# Fitting an antibody to a copper chaperone

A surface that mixes aromatic rings, glycines and lysines makes conflicting demands on a binder. The rings want shelter from water, the glycines leave polar backbone exposed, and each lysine carries a positive charge at the end of a greasy stem. Our target, a copper chaperone from Jonquetella, offers such a surface, and our binder is an antibody Fv. All structures and binding outcomes here come from computation, not measurement.

Target sequence: MGKRVYDVPDMHCEHCKKKIAAALKAAGAGFFGCKVSLEERTVTVSKDEIDVPKVLADTGYTATLRQA

Starting design: VH: QVQLKQSGAELMKPGASVKISCKATGYTFTDYYTEWVKQRPGHGLEWIGEIYPGSGYINYNEKFKGKATLTADTSSNTAYMQLSSLTSEDSAVYYCAREGDSDSDYYFSGGMRFWGQGTSVTVSS VL: DIQLTQSPASLSASVGETVTITCRASGNVNDWLAWYQQKQGKSPQLLVYNANNLADGVPSRFSGSGSGTQYSLKINSLQPEDFGNYYCQHYFSRPATFGGGTKLELK

A model of the two together, with the target as the first chain:
Amino acid sequence: MGKRVYDVPDMHCEHCKKKIAAALKAAGAGFFGCKVSLEERTVTVSKDEIDVPKVLADTGYTATLRQA
Amino acid sequence: QVQLKQSGAELMKPGASVKISCKATGYTFTDYYTEWVKQRPGHGLEWIGEIYPGSGYINYNEKFKGKATLTADTSSNTAYMQLSSLTSEDSAVYYCAREGDSDSDYYFSGGMRFWGQGTSVTVSS
Amino acid sequence: DIQLTQSPASLSASVGETVTITCRASGNVNDWLAWYQQKQGKSPQLLVYNANNLADGVPSRFSGSGSGTQYSLKINSLQPEDFGNYYCQHYFSRPATFGGGTKLELK
């Protein structure tokens, strides 16, 4: 399974980025293939077990899987 | 200024257990994964597993489940790895390492940026 | 598990030469690949992360490239301090695995 990219339009600032990153790390997305980009307003993960929309929703952000 | 200081070399008998410590300084211990690696001559480098002290999340290489137990003490900023039921196959240098990140984007997956000095474990025959 | 195959296993070169070490993955690692240098009796040191990003303090003569399943570390104008062992590592999926290593020796 390849990487998955989510659009996170509500990620507007460094504080938003840090909250999102912390939530993803706590869910197991740390060392293994994860990128949180404020410039692109995206979250990229490699780990299939991580429910990015749910993790981000629990932290107050909307994540939408980018279509191929 | 990021430093990982590991406990000293261990000479152990078969069947015993050993606990290796990894003291973190120069960064917020609860914000980063701590990785563990085994190195034997002729067997290369093997990833053992990782722990995220901020939440207690632990992730093991299946090969090391039952052999290695990872813990962290956030009051002392120290990660630990216990190896149980030691055999000669466990004789190795063991490293702890901290994950890296990037300045402009939050790349949690910046490899293993900072390494401890290694702890040699020798299991007698 | 994704396996990494490094080549060559050993390499002799002279100061000033340019060398390339390759790392082939048994499955796509999507640029989540790092390169490390390890000198005798020392801990590994990160050179390159995420395929092509140079770690802080690493000389610009080091560079990483590749994508998918094929990755390379290039060292331009070798210096005496560059001799030692080099390892690739992926962190795309569990378990993270390392290549078998490349020993770079002074000719």

Numbering runs sequentially along each chain and follows no antibody convention. Binder residues are labelled heavy or light, and all others belong to the target. Each step makes substitutions in the incumbent, the best design so far, and is compared with it.

## 1. Heavy Y33Q and heavy S55E

In the heavy Y33Q, heavy S55E variant, predicted recognition of the target is far poorer than in the starting design. Heavy Y33 originally lies against target K25, G28 and G30 and hydrogen-bonds to the K25 backbone, while heavy S55 rests on A26. The variant cannot be placed reliably on the target, so there are no new contacts to interpret.

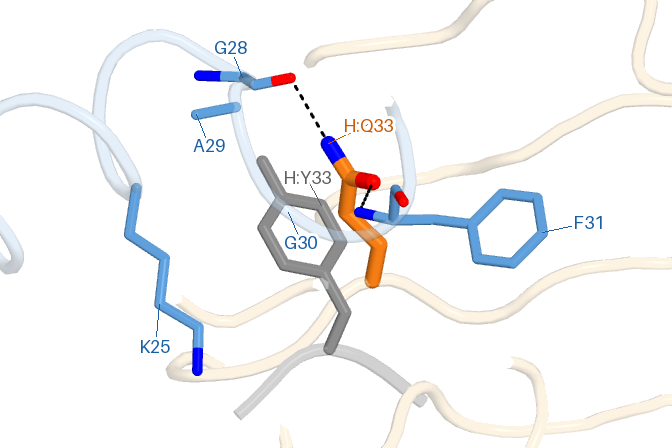
Heavy Y33Q near target K25, G28 and G30, with the old side chain gray, the new one orange and target residues blue. Only one of the repeated predictions is pictured each time, with dashes for its possible hydrogen bonds; a bond that most other predictions lack is treated as absent in the text.

## 2. Heavy Y107R and light R94E

When you put heavy Y107R and light R94E into the binder, predicted affinity rises. Light R94 holds a positive charge near target K47; glutamate makes a salt bridge there and also meets F32, although it lies near the acidic E49. Heavy R107 gives up the tyrosine's contact with K35 and finds no stable partner. Charge reversal is the likelier explanation, though it is not tested alone. Both substitutions carry forward.

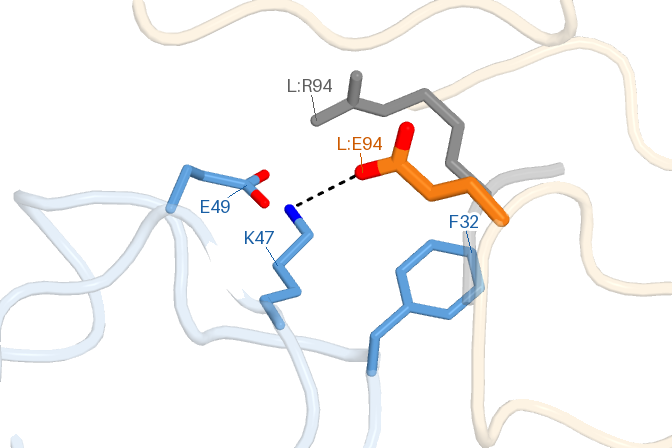
Light R94E with target F32, K47 and E49.

## 3. Heavy E50W and light E94F

Modeling suggests that, with heavy E50W and light E94F, the binder loses much of its affinity. Light F94 still meets target F32 but cannot form the salt bridge to K47. Heavy position 50 trades F32 for G28 and F31, and heavy Y57 loses its hydrogen bond to K47. Extra aromatic surface apparently cannot replace this lysine's polar partners. The incumbent stays.

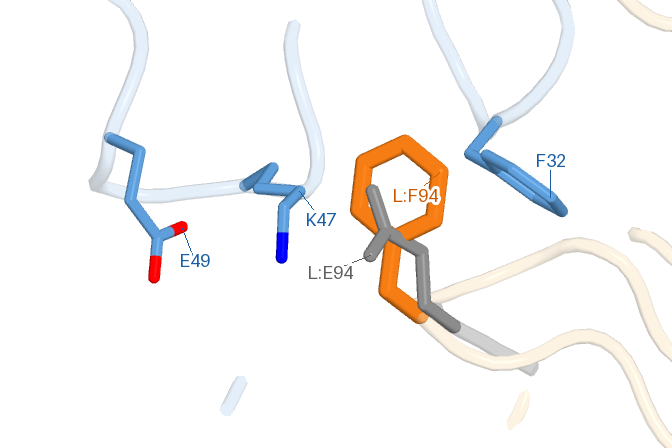
Light E94F with target F32, K47 and E49.

## 4. Heavy Y33V and heavy Y52F

In the heavy Y33V, heavy Y52F variant, computed recognition is poorer than in the incumbent. Heavy F52 preserves the contacts with target K25 and A26. Heavy V33, however, only grazes K25, without the tyrosine's backbone hydrogen bond or its cover over G28 and G30. That points to the valine as the probable cost. Neither substitution is kept.

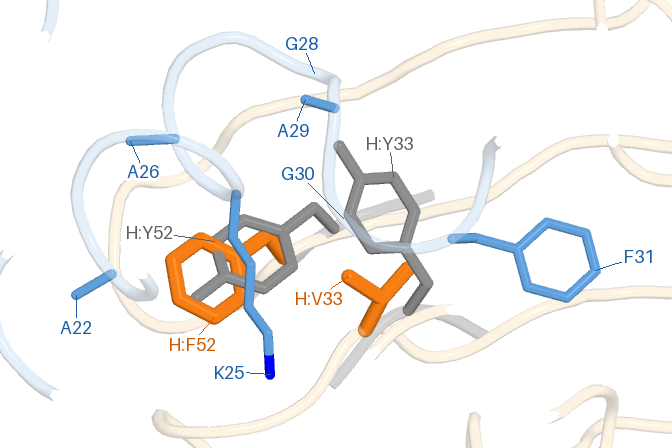
Heavy Y33V and heavy Y52F with target K25, A26, G28 and G30.

## 5. Heavy E35F and heavy Y57D

When you introduce heavy E35F and heavy Y57D, predicted affinity falls sharply. Heavy position 35 touches target F31 either way. Heavy Y57 lies against G28 and hydrogen-bonds to K47, whereas the shorter aspartate merely brushes G28. A complementary charge presumably does little if it cannot reach its partner. The incumbent stands.

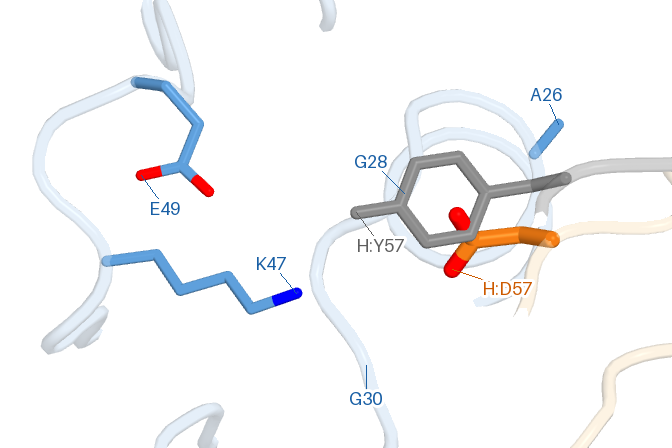
Heavy Y57D with target G28, K47 and E49.

## 6. Heavy F108V and light Q89L

Modeling suggests that heavy F108V with light Q89L gains the binder affinity. Heavy F108 spreads across target A21, K25, A29, G30, C34 and V36, while valine only skims C34 and K35. Light position 89 stays at the fringe of F31. These direct contacts do not explain the gain, but heavy S109 now pairs its backbone with C34 and heavy Y106 reaches S37, so the loop may sit better along the target strand. This variant becomes the incumbent.

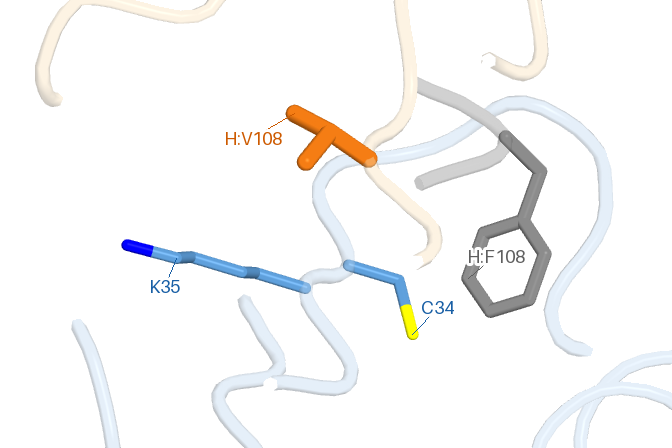
Heavy F108V near target C34 and K35, with the old binder laid onto the new pose.

## 7. Heavy S109D and light S93H

In the heavy S109D, light S93H variant, recognition is predicted to be weaker. Heavy S109 touches target G33 and hydrogen-bonds to the backbone of F32 and C34; aspartate exchanges all this for contact with G30. A carboxylate cannot donate a hydrogen bond as serine's hydroxyl can, which may matter here. Light position 93 remains marginal, and the pair is discarded.

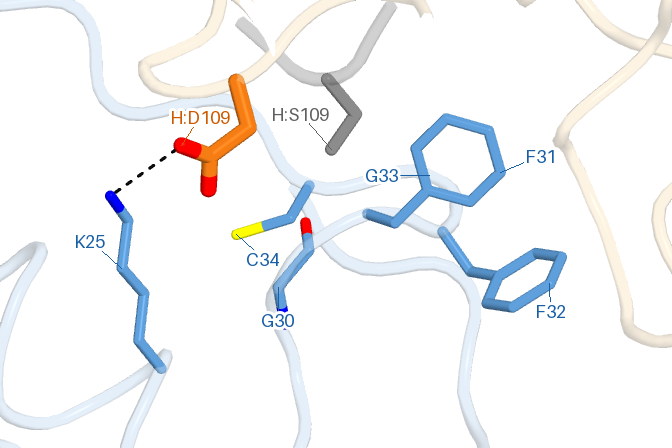
Heavy S109D with target G30, F32, G33 and C34.

## 8. Heavy Y52A and heavy D101Y

When you put in heavy Y52A and heavy D101Y, expected affinity drops steeply. In the incumbent, heavy Y52 leans on target K25 and A26, and heavy D101 forms a salt bridge with K25. Neither replacement keeps a consistent contact. The lysine loses packing and a countercharge together, so their costs cannot be separated. The incumbent is retained.

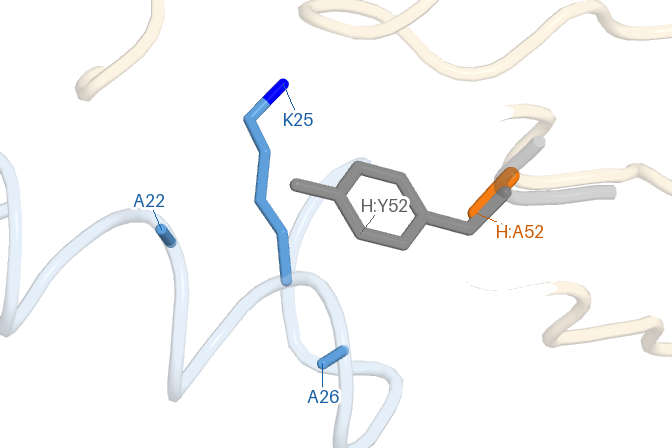
Heavy Y52A with target A22, K25 and A26.

## 9. Heavy D31N and heavy S109G

Modeling suggests that heavy D31N with heavy S109G costs a great deal of affinity. Heavy N31 preserves the backbone hydrogen bond to target K25, though the negative charge is gone. Heavy G109 loses the bonds to F32 and C34 and only brushes G30 and F31. Glycine may also loosen the loop. A new salt bridge from heavy D105 to K35 does not rescue the variant, which is dropped.

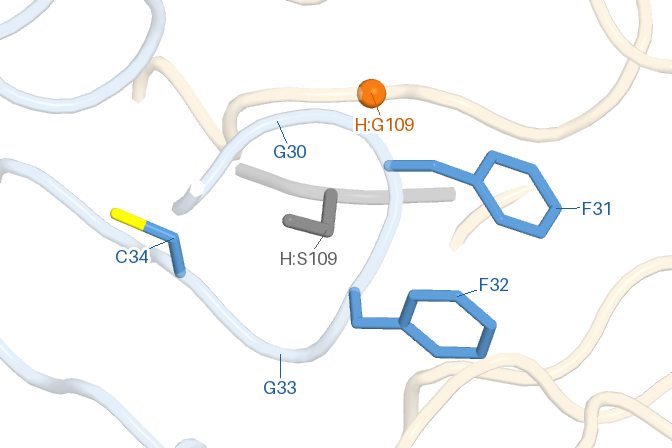
Heavy S109G beside target residues G30 through C34.

## 10. Heavy S104I and light Y91F

In the heavy S104I, light Y91F variant, predicted recognition about equals that of the incumbent, which stays. Light F91 keeps the contacts with target F31 and F32 and the backbone pairing with G33, suggesting that the tyrosine hydroxyl is dispensable. Heavy position 104 gives up only a glancing contact with K17.

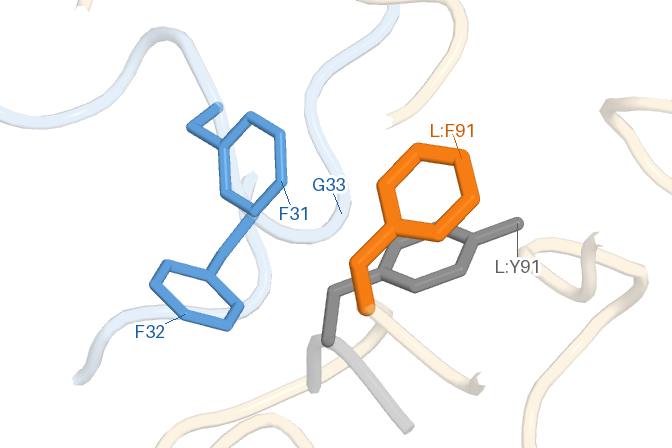
Light Y91F with target F31, F32 and G33.

## 11. Heavy D31R and heavy E35D

When you introduce heavy D31R and heavy E35D, computed affinity falls a long way. Heavy R31 keeps the backbone bond to target K25, but the shorter heavy D35 scarcely reaches F31, and heavy E99 loses its salt bridge to K25. Looser packing and a less acidic setting for the lysine could both contribute. Neither change carries forward.

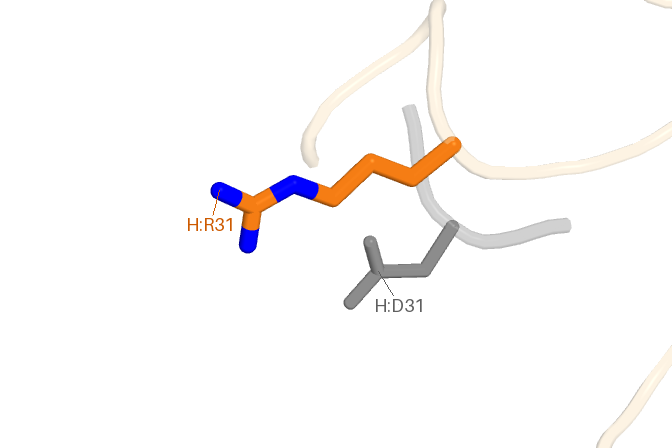
Heavy D31R, with no target residue close enough to be drawn.

## 12. Heavy D105G and heavy R107F

Modeling suggests that, with heavy D105G and heavy R107F, the binder roughly retains its affinity. Heavy position 105 bonds to target K17 through its backbone, which glycine also supplies. Heavy R107 by now contacts A21 and V36 but sits near the positive K25; phenylalanine rests on K35 instead. Lost contacts and relieved repulsion may cancel. The incumbent is unchanged.

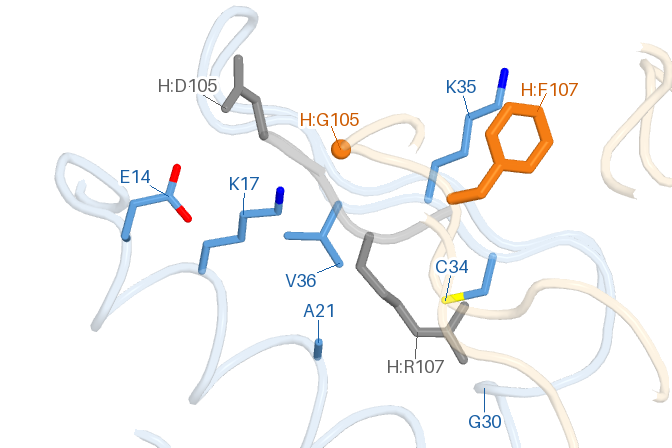
Heavy R107F and heavy D105G with target K17, A21, K35 and V36.

## 13. Heavy Y33L and heavy M112I

In the heavy Y33L, heavy M112I variant, modeled recognition is poorer. Both new side chains touch target F31, as heavy M112 does in the incumbent. Leucine, however, loses the tyrosine's contacts with K25 and G30, including the hydrogen bond to the K25 backbone. Hydrophobicity alone seems insufficient at heavy position 33, and the incumbent remains.

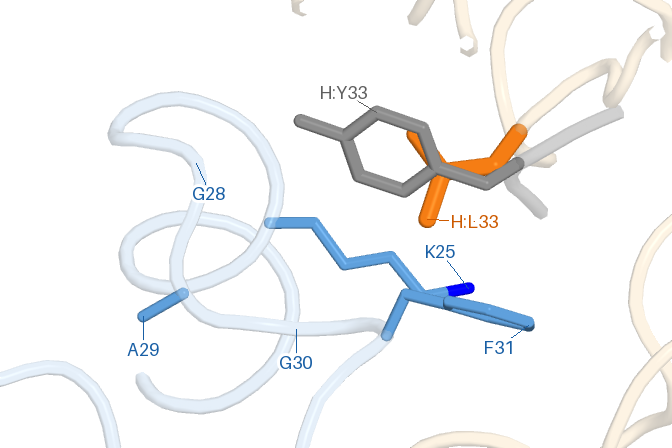
Heavy Y33L with target K25, G30 and F31.

## 14. Heavy Y52D and heavy E99D

When you put heavy Y52D and heavy E99D into the binder, predicted affinity falls greatly. Heavy D52 gains a salt bridge to target K25, while the shortened heavy D99 loses that interaction and meets F31. The bridge in effect changes hands, and the aromatic packing against K25 and A26 disappears, a plausible source of the loss. The pair is set aside.

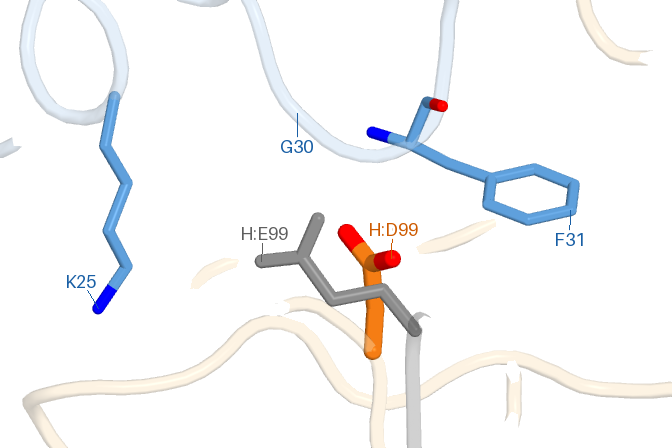
Heavy E99D with target K25, G30 and F31.

## 15. Heavy D31E and heavy Y106N

Modeling suggests that, with heavy D31E and heavy Y106N, the binder gains affinity. Heavy N106 keeps the tyrosine's contacts with target K35, V36 and S37, adds hydrogen bonds to K17 and E39, and pairs its backbone with V36. An amide both donates and accepts hydrogen bonds, which probably suits this patch of mixed charge. Heavy E31 keeps the backbone bond to K25 and may contribute too, as may a new salt bridge from heavy D105 to K35. Both substitutions join the incumbent.

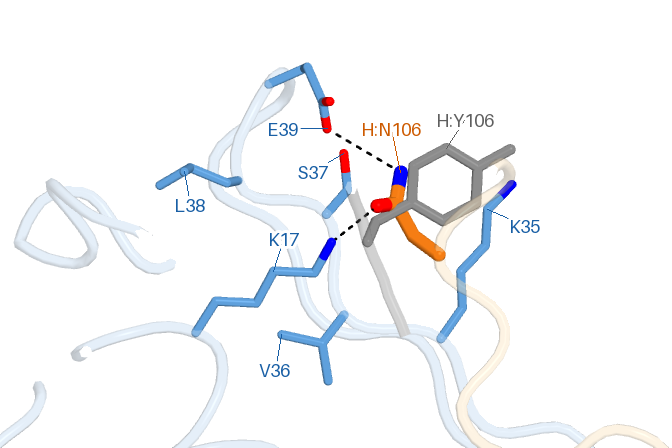
Heavy Y106N with target K17, K35, V36, S37 and E39.

## 16. Heavy Y52D and heavy N106V

In the heavy Y52D, heavy N106V variant, predicted recognition is far poorer. Heavy V106 maintains the backbone pairing with target V36, but its hydrocarbon side chain cannot hydrogen-bond to K17 or E39. Heavy D52 makes only faint contact with K25 and A26. Since heavy Y52D also accompanies the large loss in step 14, valine cannot take sole blame. The incumbent holds.

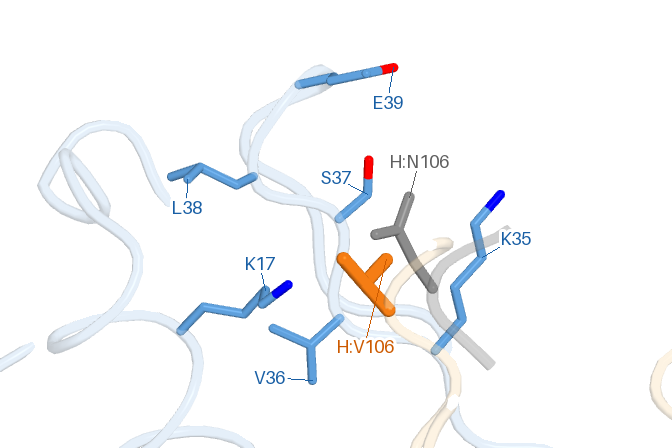
Heavy N106V with target K17, V36 and E39.

## 17. Heavy Y33S and heavy Y57F

When you introduce heavy Y33S and heavy Y57F, expected affinity falls sharply. Heavy S33 loses the hydrogen bonds to the backbone of target K25 and G28 and hardly reaches F31. Heavy F57, lacking a hydroxyl, loses the bond to K47 and shifts from A27 and G28 to E49 and I50. Neighboring contacts change too, suggesting that the tyrosines help position the target loop. Neither substitution is kept.

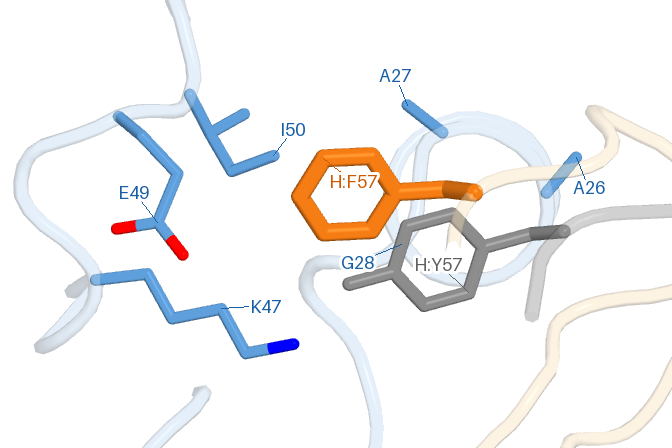
Heavy Y57F with target A27, G28, K47, E49 and I50.

## 18. Heavy Y33M and heavy V108Y

Modeling suggests that heavy Y33M with heavy V108Y brings a large loss of affinity. Heavy Y108 keeps most of the valine's contacts and adds a hydrogen bond to the backbone of target A21. Heavy M33 retains only contact with G28, and the salt bridge from heavy D105 to K35 disappears. Losing heavy Y33 is a likely cause, though bulk at heavy position 108 may add to it. The incumbent stays.

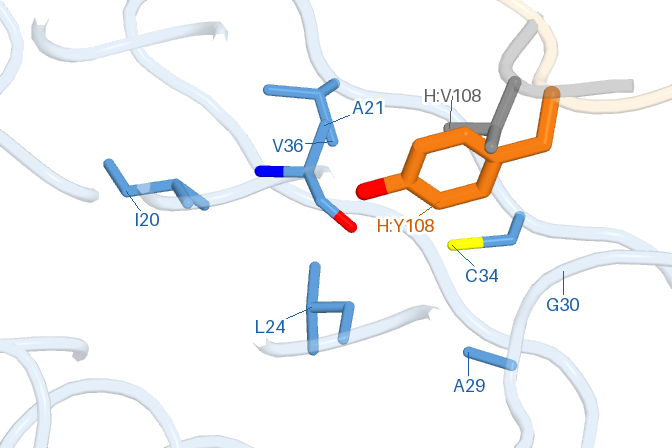
Heavy V108Y with target A21, G30 and C34.

## The resulting design

The best design overall is the incumbent from step 15, predicted to bind far better than the start. It carries heavy D31E, Y106N, Y107R and F108V, together with light Q89L and R94E.

Final design: VH: QVQLKQSGAELMKPGASVKISCKATGYTFTEYYTEWVKQRPGHGLEWIGEIYPGSGYINYNEKFKGKATLTADTSSNTAYMQLSSLTSEDSAVYYCAREGDSDSDNRVSGGMRFWGQGTSVTVSS VL: DIQLTQSPASLSASVGETVTITCRASGNVNDWLAWYQQKQGKSPQLLVYNANNLADGVPSRFSGSGSGTQYSLKINSLQPEDFGNYYCLHYFSEPATFGGGTKLELK

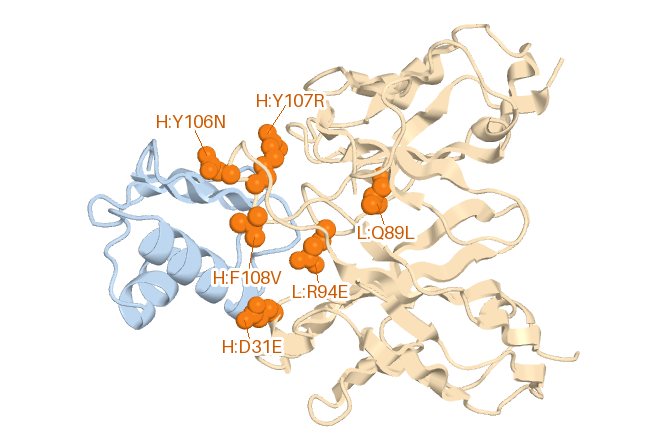
The whole final complex, with the target pale blue, the binder pale orange and side chains that differ from the start as orange spheres.

## What this target wants

The predictions favor an enclosure for target F31 and F32, built from heavy E35, W47, E50 and M112 with light Y91 and A96. Phenylalanine appears to serve equally at light position 91. Around K25 and the glycine-rich loop that follows, they favor tyrosine at heavy 33, an aromatic ring at heavy 52 and a glutamate at heavy 99 that reaches the lysine. Every variant lacking heavy Y33 fares worse, although each carries a second substitution.

Near target K47, the favored partners are an acid at light 94 and a tyrosine at heavy 57. Along the strand from C34 to S37, the predictions prefer compact residues that let the backbones meet: asparagine at heavy 106, valine at heavy 108 and serine at heavy 109. Because substitutions come in pairs, these individual preferences remain inferences.

The predictions argue against placing positive charge beside K47, shortening the acids at heavy 35 and 99, and trading the rings at heavy 33, 52 and 57 for smaller or more flexible side chains. They give no support to adding aromatic bulk simply to touch more of the target.